Substitutions in a minibinder against a Rhodobacterales peroxiredoxin

The starting design is a 65-residue minibinder that sits with its second and third helices, and the loop before helix 2, against a glutathione-dependent peroxiredoxin from Rhodobacterales. All structures and outcomes here are computed, not measured.

Target sequence: MKPGTMIPQTPVQQLDAGEVRQINLAEFSKNKTVMLVSVPGAFTPTCNDDHVPAYIAQSQEILDKGVDDIVILSASDFFVTKAWSDHFQPPAGVQFMADGSQQFAAAAGQQLDLSEIGLGMRAQRYAAVLRDGKVEKIFIEPDATVVTGSGASEMQAHL

Starting design: QLTPRQRAIARRVVRRYDENGGRANSIHLDEDPELPDLPRPLARFARRTLRAIDRDPALRERLRQ

The predicted pose of the binder on its target:
């Protein structure tokens, strides 16, 4: 993924009322501005304690600047990602989705192999502003264990 | 001061919110069978309404009427 490219049309999932919803993020993003936040996995320290809490805390400001949805995309499966969403009780406009099959990360060239430390295949940490499914701005963390340019405040500055 | 069409949309948004148990974080208004093919301004209005009622119970009640 890089500025000017369309995001993959590969499916991601969301568990809703006991049923699995298949989501094409490119279609979901049509005629919208979307803040896409990719994290290596649900409940992991940086994701859970820093990155995602900041987007939730700043969600109203981000949405007021013309973002239609904030999407938290987790490399964990949709059962784990649902429990993680419930953990945060996110407000309207913040949606959690799962890329447990790695189809989206693989198509995006954003896989992160954490098998050596026992986490398996995950996704890179990044944030992107999407307009009509096209990447307008993206910051991919050089070190997936820290939040710098992909943070809520840093990405908000580009809105 | 909502138009009649905006009022109808707002009432549907409140019903969808209630049907989902007050959990706005998985509502996909673009796929709602009672809100098909909304023009972009009305689709944006529907999304803004969902966000507003999620954080404001008094507004939610007023729009329910």
């Amino acid at each position: 993924m890089k500025p000017g490219t369309m995001i993959p049309q590969t499916p991601v999932q969301q568990l809703d009322a006991g049923e699995v919803r298949q989501i094409n993020l490119a279609e979901f993003s049509k005629n919208k501005t979307v803040m896409l936040v990719s994290v290596p996995g649900a409940f992991t320290p940086t994701c859970n304690d820093d990155h995602v809490p900041a987007y939730i805390a700043q969600s109203q400001e981000i949405l007021d600047k013309g973002v239609d949805d904030i999407v938290i995309l987790s490399a964990s499966d949709f059962f784990v990602t649902k429990a993680w969403s419930d953990h945060f009780q996110p407000p309207a406009g913040v949606q959690f989705m799962a890329d447990g099959s790695q189809q989206f990360a693989a198509a995006a060239g954003q896989q992160l192999d954490l098998s050596e430390i026992g986490l398996g295949m995950r996704a890179q940490r990044y944030a992107a502003v999407l307009r009509d499914g096209k990447v307008e701005k993206i910051f991919i963390e050089p070190d997936a264990t820290v939040v710098t340019g992909s943070g809520a405040s840093e990405m908000q500055a580009h809105l | 001061q909502l138009t009649p069409r905006q009022r109808a949309i707002a009432r549907r948004v409140v019903r969808r919110y209630d049907e989902n148990g007050g959990r706005a974080n998985s509502i996909h208004l673009d796929e709602d069978p009672e809100l098909p093919d909304l023009p972009r301004p009305l689709a944006r209005f529907a999304r803004r309404t969902l966000r507003a009622i999620d954080r404001d119970p008094a507004l939610r009640e007023r729009l329910r009427q």

Target residues are marked as such throughout, and all others belong to the binder. Helix 2 lies against target strand residues Gln14, Asp16, Arg21 and Gln95. Helix 3 presents a row of arginines to target Asn31, Gln60, Leu63 and Asp68. Each design is made from the parent, meaning the best design so far.

The first design has tryptophan in place of Arg40, a helix 3 residue resting against target Asn31. Predicted recognition of the target is intact. Trp40 keeps that packing and hydrogen bonds to the same residue's backbone, while Ser26 loses target Asp16. Either long side chain seems able to cover this target loop. The parent stays.

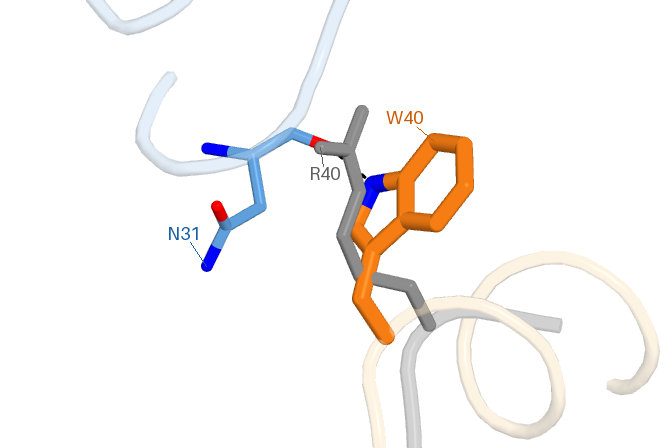
Tryptophan (orange) in place of Arg40 (gray), beside target Asn31 (blue). The close-ups each come from a single predicted structure, whose polar contacts are dashed; a bond that most other predictions lack is treated as absent in the text.

Aspartate goes in place of Asn25, a loop residue that hydrogen bonds to target Ser85 and lies against target Pro90. This yields a binder expected to grip less firmly than the parent. No reliable placement emerges, so contacts cannot explain the loss, though a negative charge near target Asp86 may be unwelcome. Asn25 is kept.

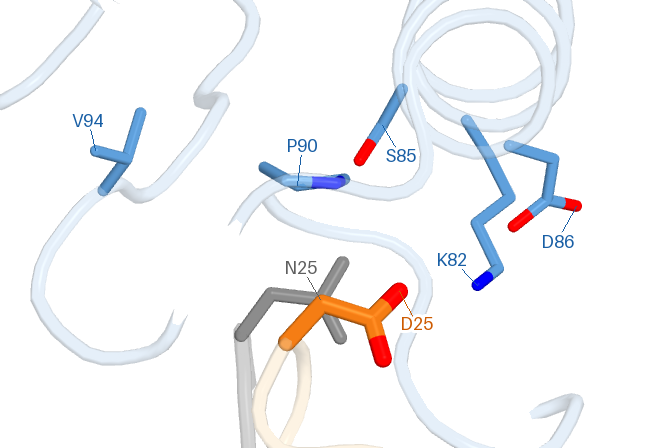
Aspartate in place of Asn25, with target Lys82, Ser85, Asp86 and Pro90.

Leucine in place of Arg51 alters a helix 3 residue lying against target Leu63 and Ala92. The design is modelled to bind about as well as the parent. Leu51 touches both of these and target Asp68, and the binder shifts, bringing Asn25 to the backbone of target Pro91 and Gly93. Leucine probably stands in for the hydrocarbon stem of arginine. The parent is retained.

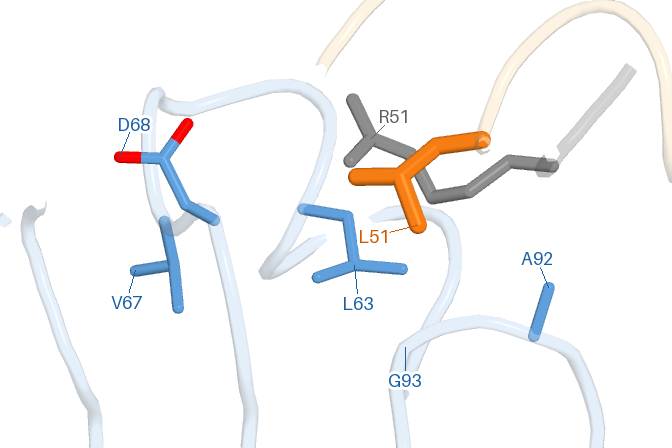
Leucine in place of Arg51, with target Leu63, Asp68 and Ala92.

Next is glutamate in place of Arg55, which hydrogen bonds from helix 3 to target Gln60. Against the parent, this is predicted to leave a poorer binder. Its position on the target is uncertain. The shorter, oppositely charged side chain may be unable to reproduce arginine's bond, and Arg55 stays.

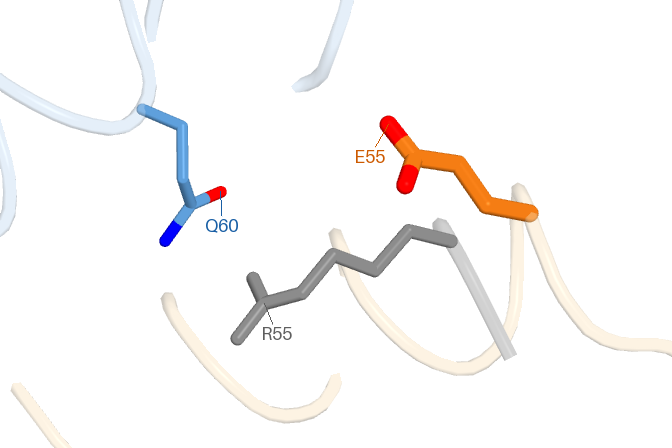
Glutamate in place of Arg55, with target Gln60.

Serine goes in place of His28 on helix 2. The histidine hydrogen bonds to target Gln14 and Gln95 and nestles against target Arg21 and Phe28. Following this substitution, the target is expected to be bound worse than by the parent. The design finds no convincing fit, plausibly because serine is too short to reach those partners. It is set aside.

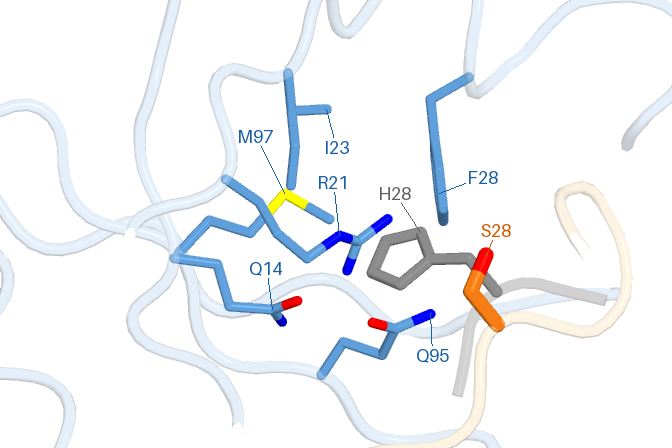
Serine in place of His28, with target Gln14, Arg21, Phe28 and Gln95.

Glutamine in place of Ile27 changes a helix 2 residue that only grazes target Gln95. In this design, predicted recognition is far better. The binder shifts, and Gln27 takes over the site His28 held, hydrogen bonding to target Gln14 and Gln95 and packing against target Arg21 and Phe28. Ser26 trades its bond to target Asp16 for one to target Lys32, and Asn25 gains target Gln95. An amide can both donate and accept hydrogen bonds, which likely suits the target's glutamines as isoleucine cannot. This design becomes the parent.

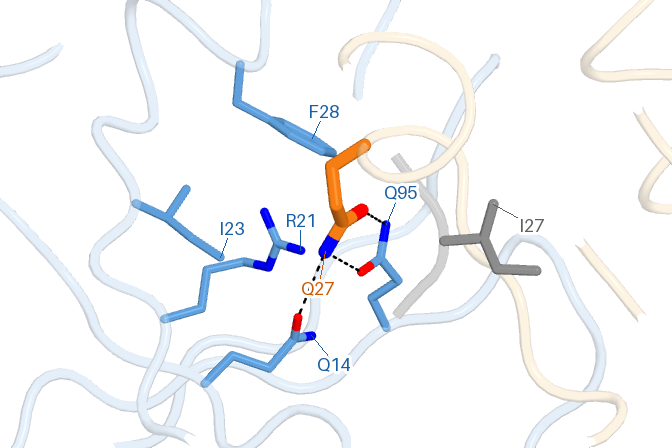
Glutamine in place of Ile27, the old binder overlaid on the new pose, with target Gln14, Arg21, Phe28 and Gln95.

Glutamate goes in place of Ser26, which now hydrogen bonds from helix 2 to target Lys32 and Asp69. The resulting binder is computed to grip far less firmly, and it has no well-defined placement. Although glutamate could pair with the lysine, it probably crowds the site and repels the aspartate. Ser26 stays.

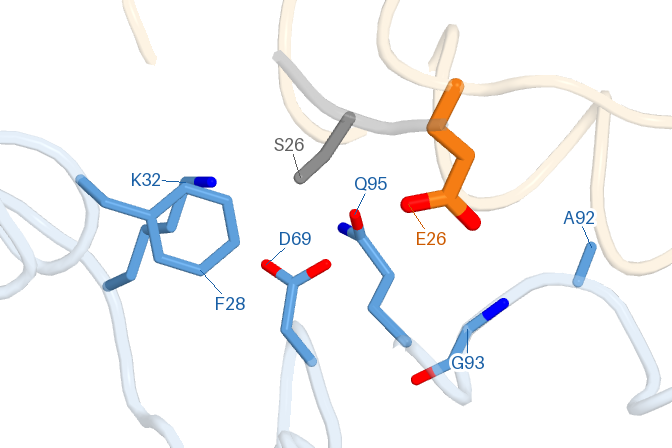
Glutamate in place of Ser26, with target Lys32, Asp69 and Gln95.

Tyrosine goes in place of His28, which in this parent hydrogen bonds to target Asp16. The substitution makes the design bind better in the model. Tyr28 keeps that bond and also packs against the aspartate. Elsewhere, Arg23 leaves the like charge of target Lys82 for a salt bridge with target Asp16, and Arg47 gains the backbone of target Asn31, while Asn25 and Asp54 give up hydrogen bonds. A larger ring with a donor at its tip may cover this strand more fully. This design, carrying Gln27 and Tyr28, becomes the parent.

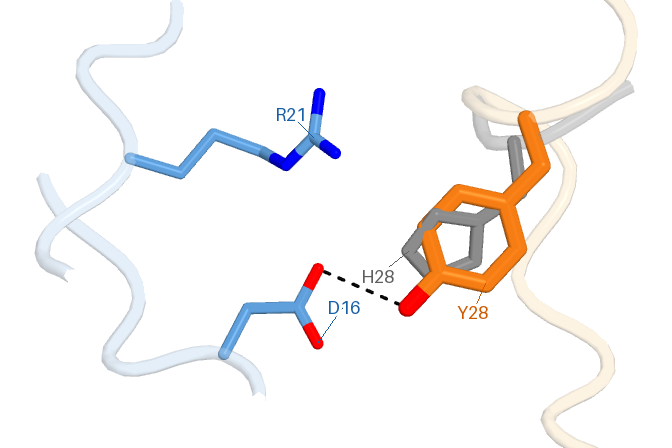
Tyrosine in place of His28, with target Asp16 and Arg21.

Phenylalanine goes in place of Arg51, which now bonds to the backbone of target Asp68 as well as touching target Leu63 and Ala92. The prediction is a poorer binder than the parent. Phe51 keeps the packing and adds target Gly93, but the backbone bond is gone, as is the bond from Ser26 to target Lys32. A rigid ring may fit here only by disturbing contacts elsewhere. Arg51 is kept.

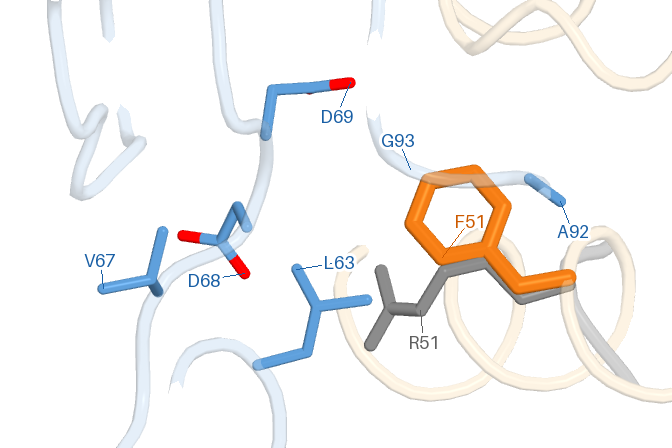
Phenylalanine in place of Arg51, with target Leu63, Asp68, Ala92 and Gly93.

Glutamate in place of Ala24 alters a loop residue that just brushes target Ala92. After this change, the target is expected to be bound far worse. Glu24 makes the same faint contact. Asp54 and Arg55 gain hydrogen bonds, but Gln27 loses its packing with target Arg21 and Tyr28 its packing with target Asp16. The local contacts do not explain so large a drop. The parent stands.

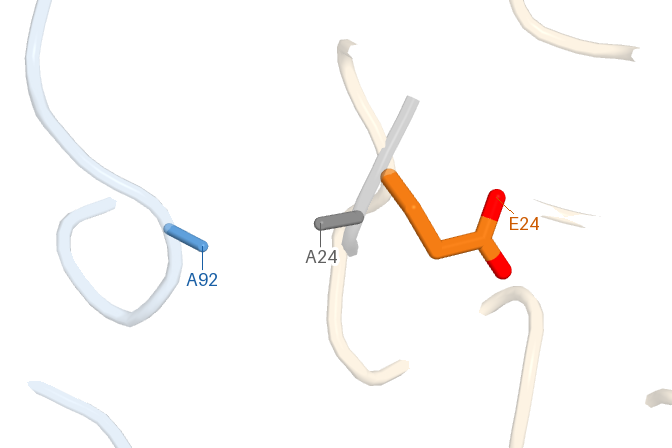
Glutamate in place of Ala24, with target Ala92.

Phenylalanine goes in place of Glu31, the helix 2 residue that forms a salt bridge with target Arg21. Predicted recognition is far poorer, and no trustworthy arrangement of the complex results. The likely cause is loss of the charge pair, for which an aromatic ring apparently does not compensate. Glu31 stays.

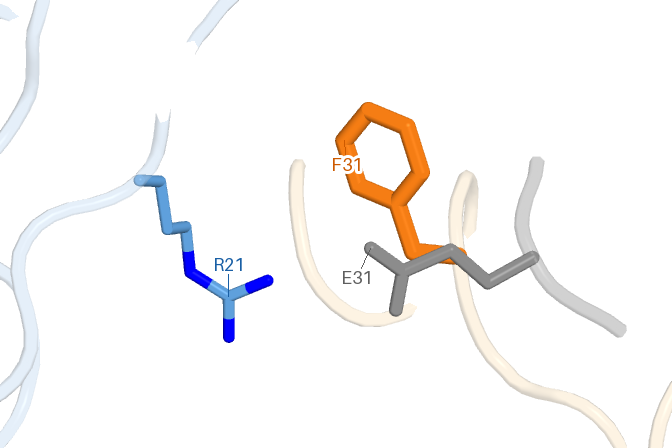
Phenylalanine in place of Glu31, with target Arg21.

Histidine goes in place of Asn25, which now leans on target Gln95. This yields a binder modelled to grip about as firmly as the parent. His25 keeps the contact, Arg40 gains a bond to the backbone of target Asn31, and Tyr28 loses its packing with target Asp16. A polar, largely uncharged side chain seems sufficient here. The parent is unchanged.

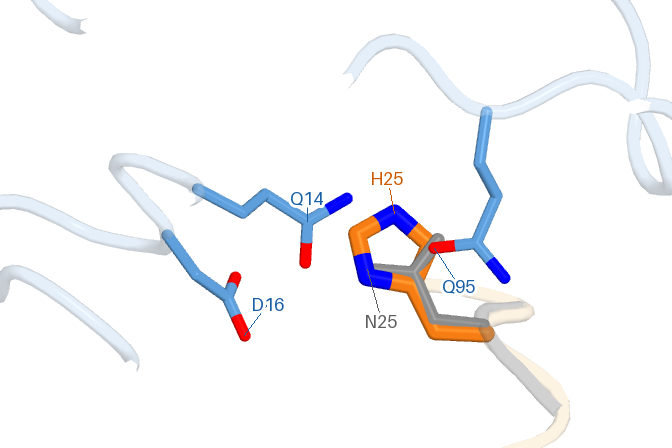
Histidine in place of Asn25, with target Gln14, Asp16 and Gln95.

Tryptophan in place of Arg51 returns to the residue that meets target Leu63, Ala92 and the backbone of target Asp68. It makes the design bind far worse in the prediction. Trp51 lies against all of these and target Gly93, but lacks the backbone bond. Ser26 also loses its bond to target Lys32, and Arg40 and Arg47 theirs to target Asn31. As with phenylalanine, bulk appears to buy packing at the expense of polar contacts. The design is dropped.

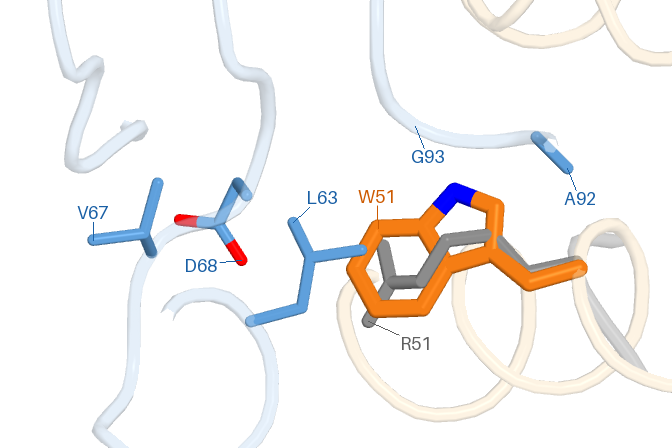
Tryptophan in place of Arg51, with target Leu63, Asp68, Ala92 and Gly93.

Methionine goes in place of Ala24, at the edge of contact with target Ala92. Against the parent, this is predicted to leave a far poorer binder. Met24 finds no lasting partner, Asn25 and Ser26 form new hydrogen bonds, and Arg47 loses the backbone of target Asn31. Since charged and nonpolar replacements both fare badly, the loop may need a small residue, though the contacts do not show why. Ala24 stays.

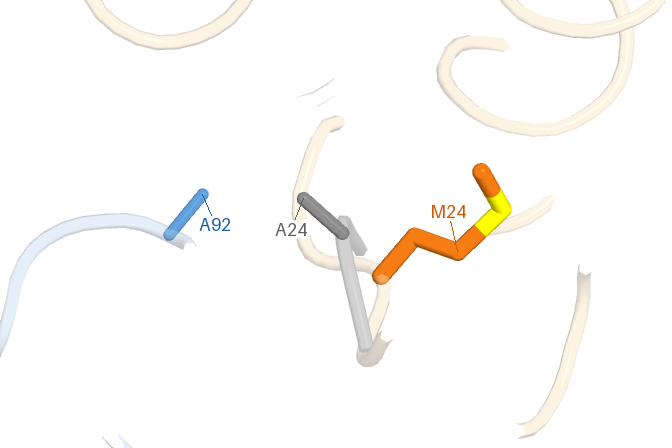
Methionine in place of Ala24, with target Ala92.

Serine goes in place of Arg47 on helix 3. The arginine forms a salt bridge with target Asp68, lies along target Lys32 and bonds to the backbone of target Asn31. Following the substitution, the target is expected to be bound worse. Ser47 holds no consistent contact, and Arg40 loses its salt bridge with target Asp132. Serine presumably lacks both the reach and the charge to link these target loops. Arg47 is kept.

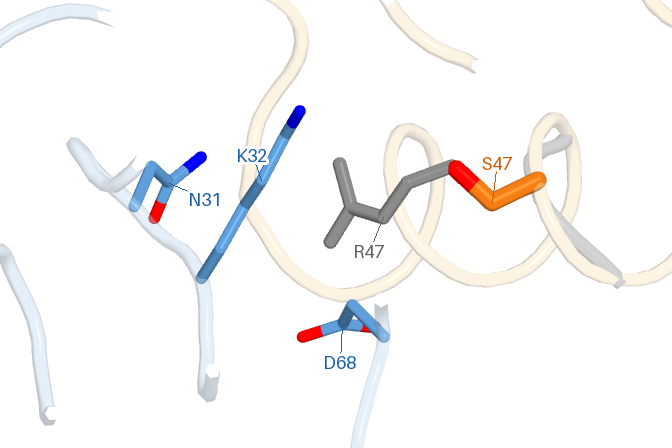
Serine in place of Arg47, with target Asn31, Lys32 and Asp68.

Glutamine goes in place of Glu31, the partner of target Arg21. In this design, computed recognition is poorer. Gln31 scarcely reaches the arginine, and Gln27 and Tyr28 both lose some packing. Because glutamine has nearly the shape of glutamate, the result points to the negative charge as the useful feature. The parent stays.

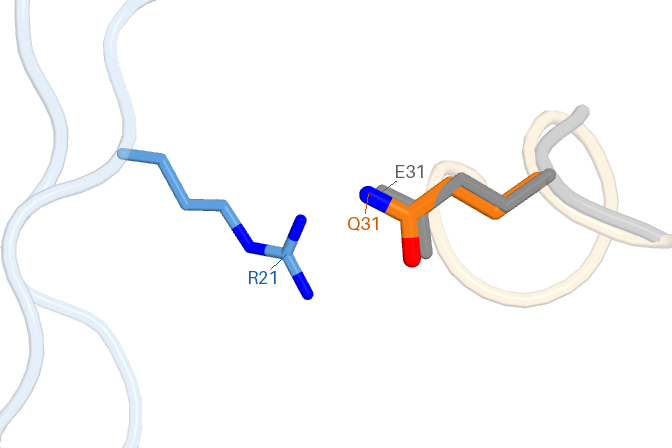
Glutamine in place of Glu31, with target Arg21.

Serine in place of Asp54 shortens a helix 3 residue that rests on target Ala92. The resulting binder is predicted to grip about as firmly as the parent. Ser54 only skims the alanine and other contacts hold, suggesting that this packing contributes little. The substitution is not carried forward.

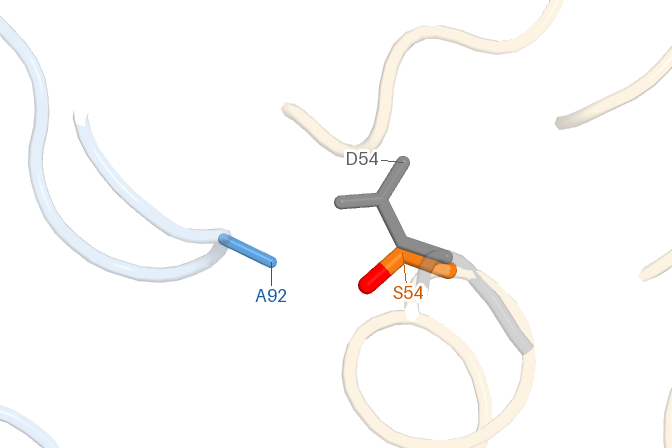
Serine in place of Asp54, with target Ala92.

Glutamate goes in place of Arg51, which lies across target Leu63 and Ala92 and bonds to the backbone of target Asp68. This makes the design bind far worse in the model, with no dependable placement. Glutamate cannot donate that bond and is probably repelled by target Asp68 and Asp69. Arg51 remains.

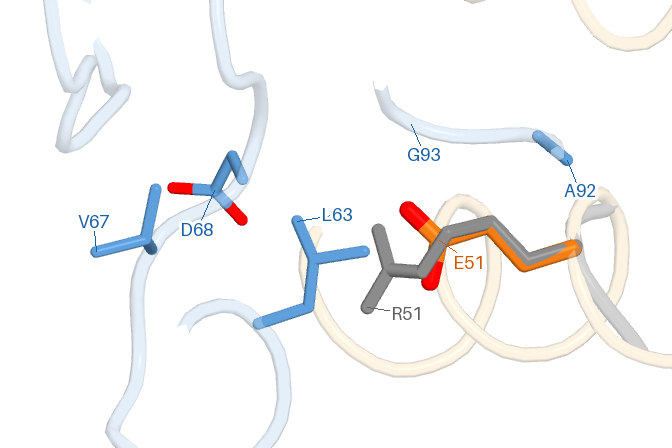
Glutamate in place of Arg51, overlaid on the parent's pose, with target Leu63, Asp68 and Ala92.

The best design overall has glutamine in place of Ile27 and tyrosine in place of His28. It is predicted to bind far better than the starting design, with a confidently modelled interface.

Final design: QLTPRQRAIARRVVRRYDENGGRANSQYLDEDPELPDLPRPLARFARRTLRAIDRDPALRERLRQ

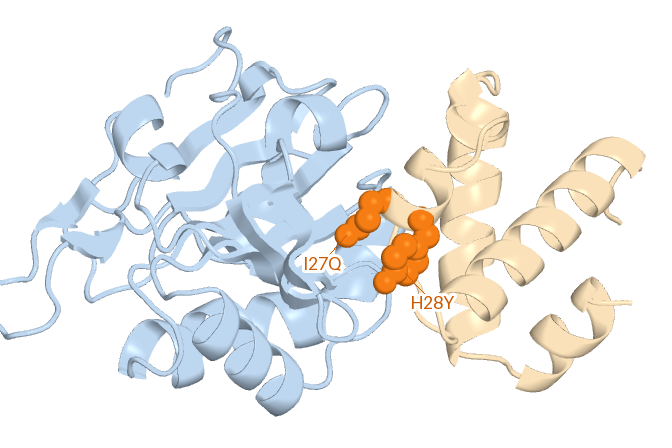
The whole final complex, with the target pale blue, the binder pale orange and the side chains of Gln27 and Tyr28 as orange spheres.

Against this target, the predictions favor a polar helix 2 matched to the target's strands. They prefer an amide at binder position 27 between target Gln14 and Gln95, a hydrogen-bonding ring at 28 against target Asp16, and a negative charge at 31 for target Arg21. A small hydroxyl side chain at 26 suits target Lys32 and Asp69.

On helix 3, they favor long, flexible side chains near target Asp68, with arginine at binder positions 47 and 51. Leucine at 51 and tryptophan at 40 are tolerated, though tested only in the starting design. Asp30 and Arg44 form salt bridges with target Lys32 and Asp68 respectively, but no substitution tests their worth. Binder position 25 accepts histidine, and 54 accepts serine.

The predictions disfavor acidic residues at binder positions 25, 26, 51 and 55, aromatic rings at 51, and long side chains at 24. They also argue against trimming 28 or 47 to serine, or removing the charge at 31.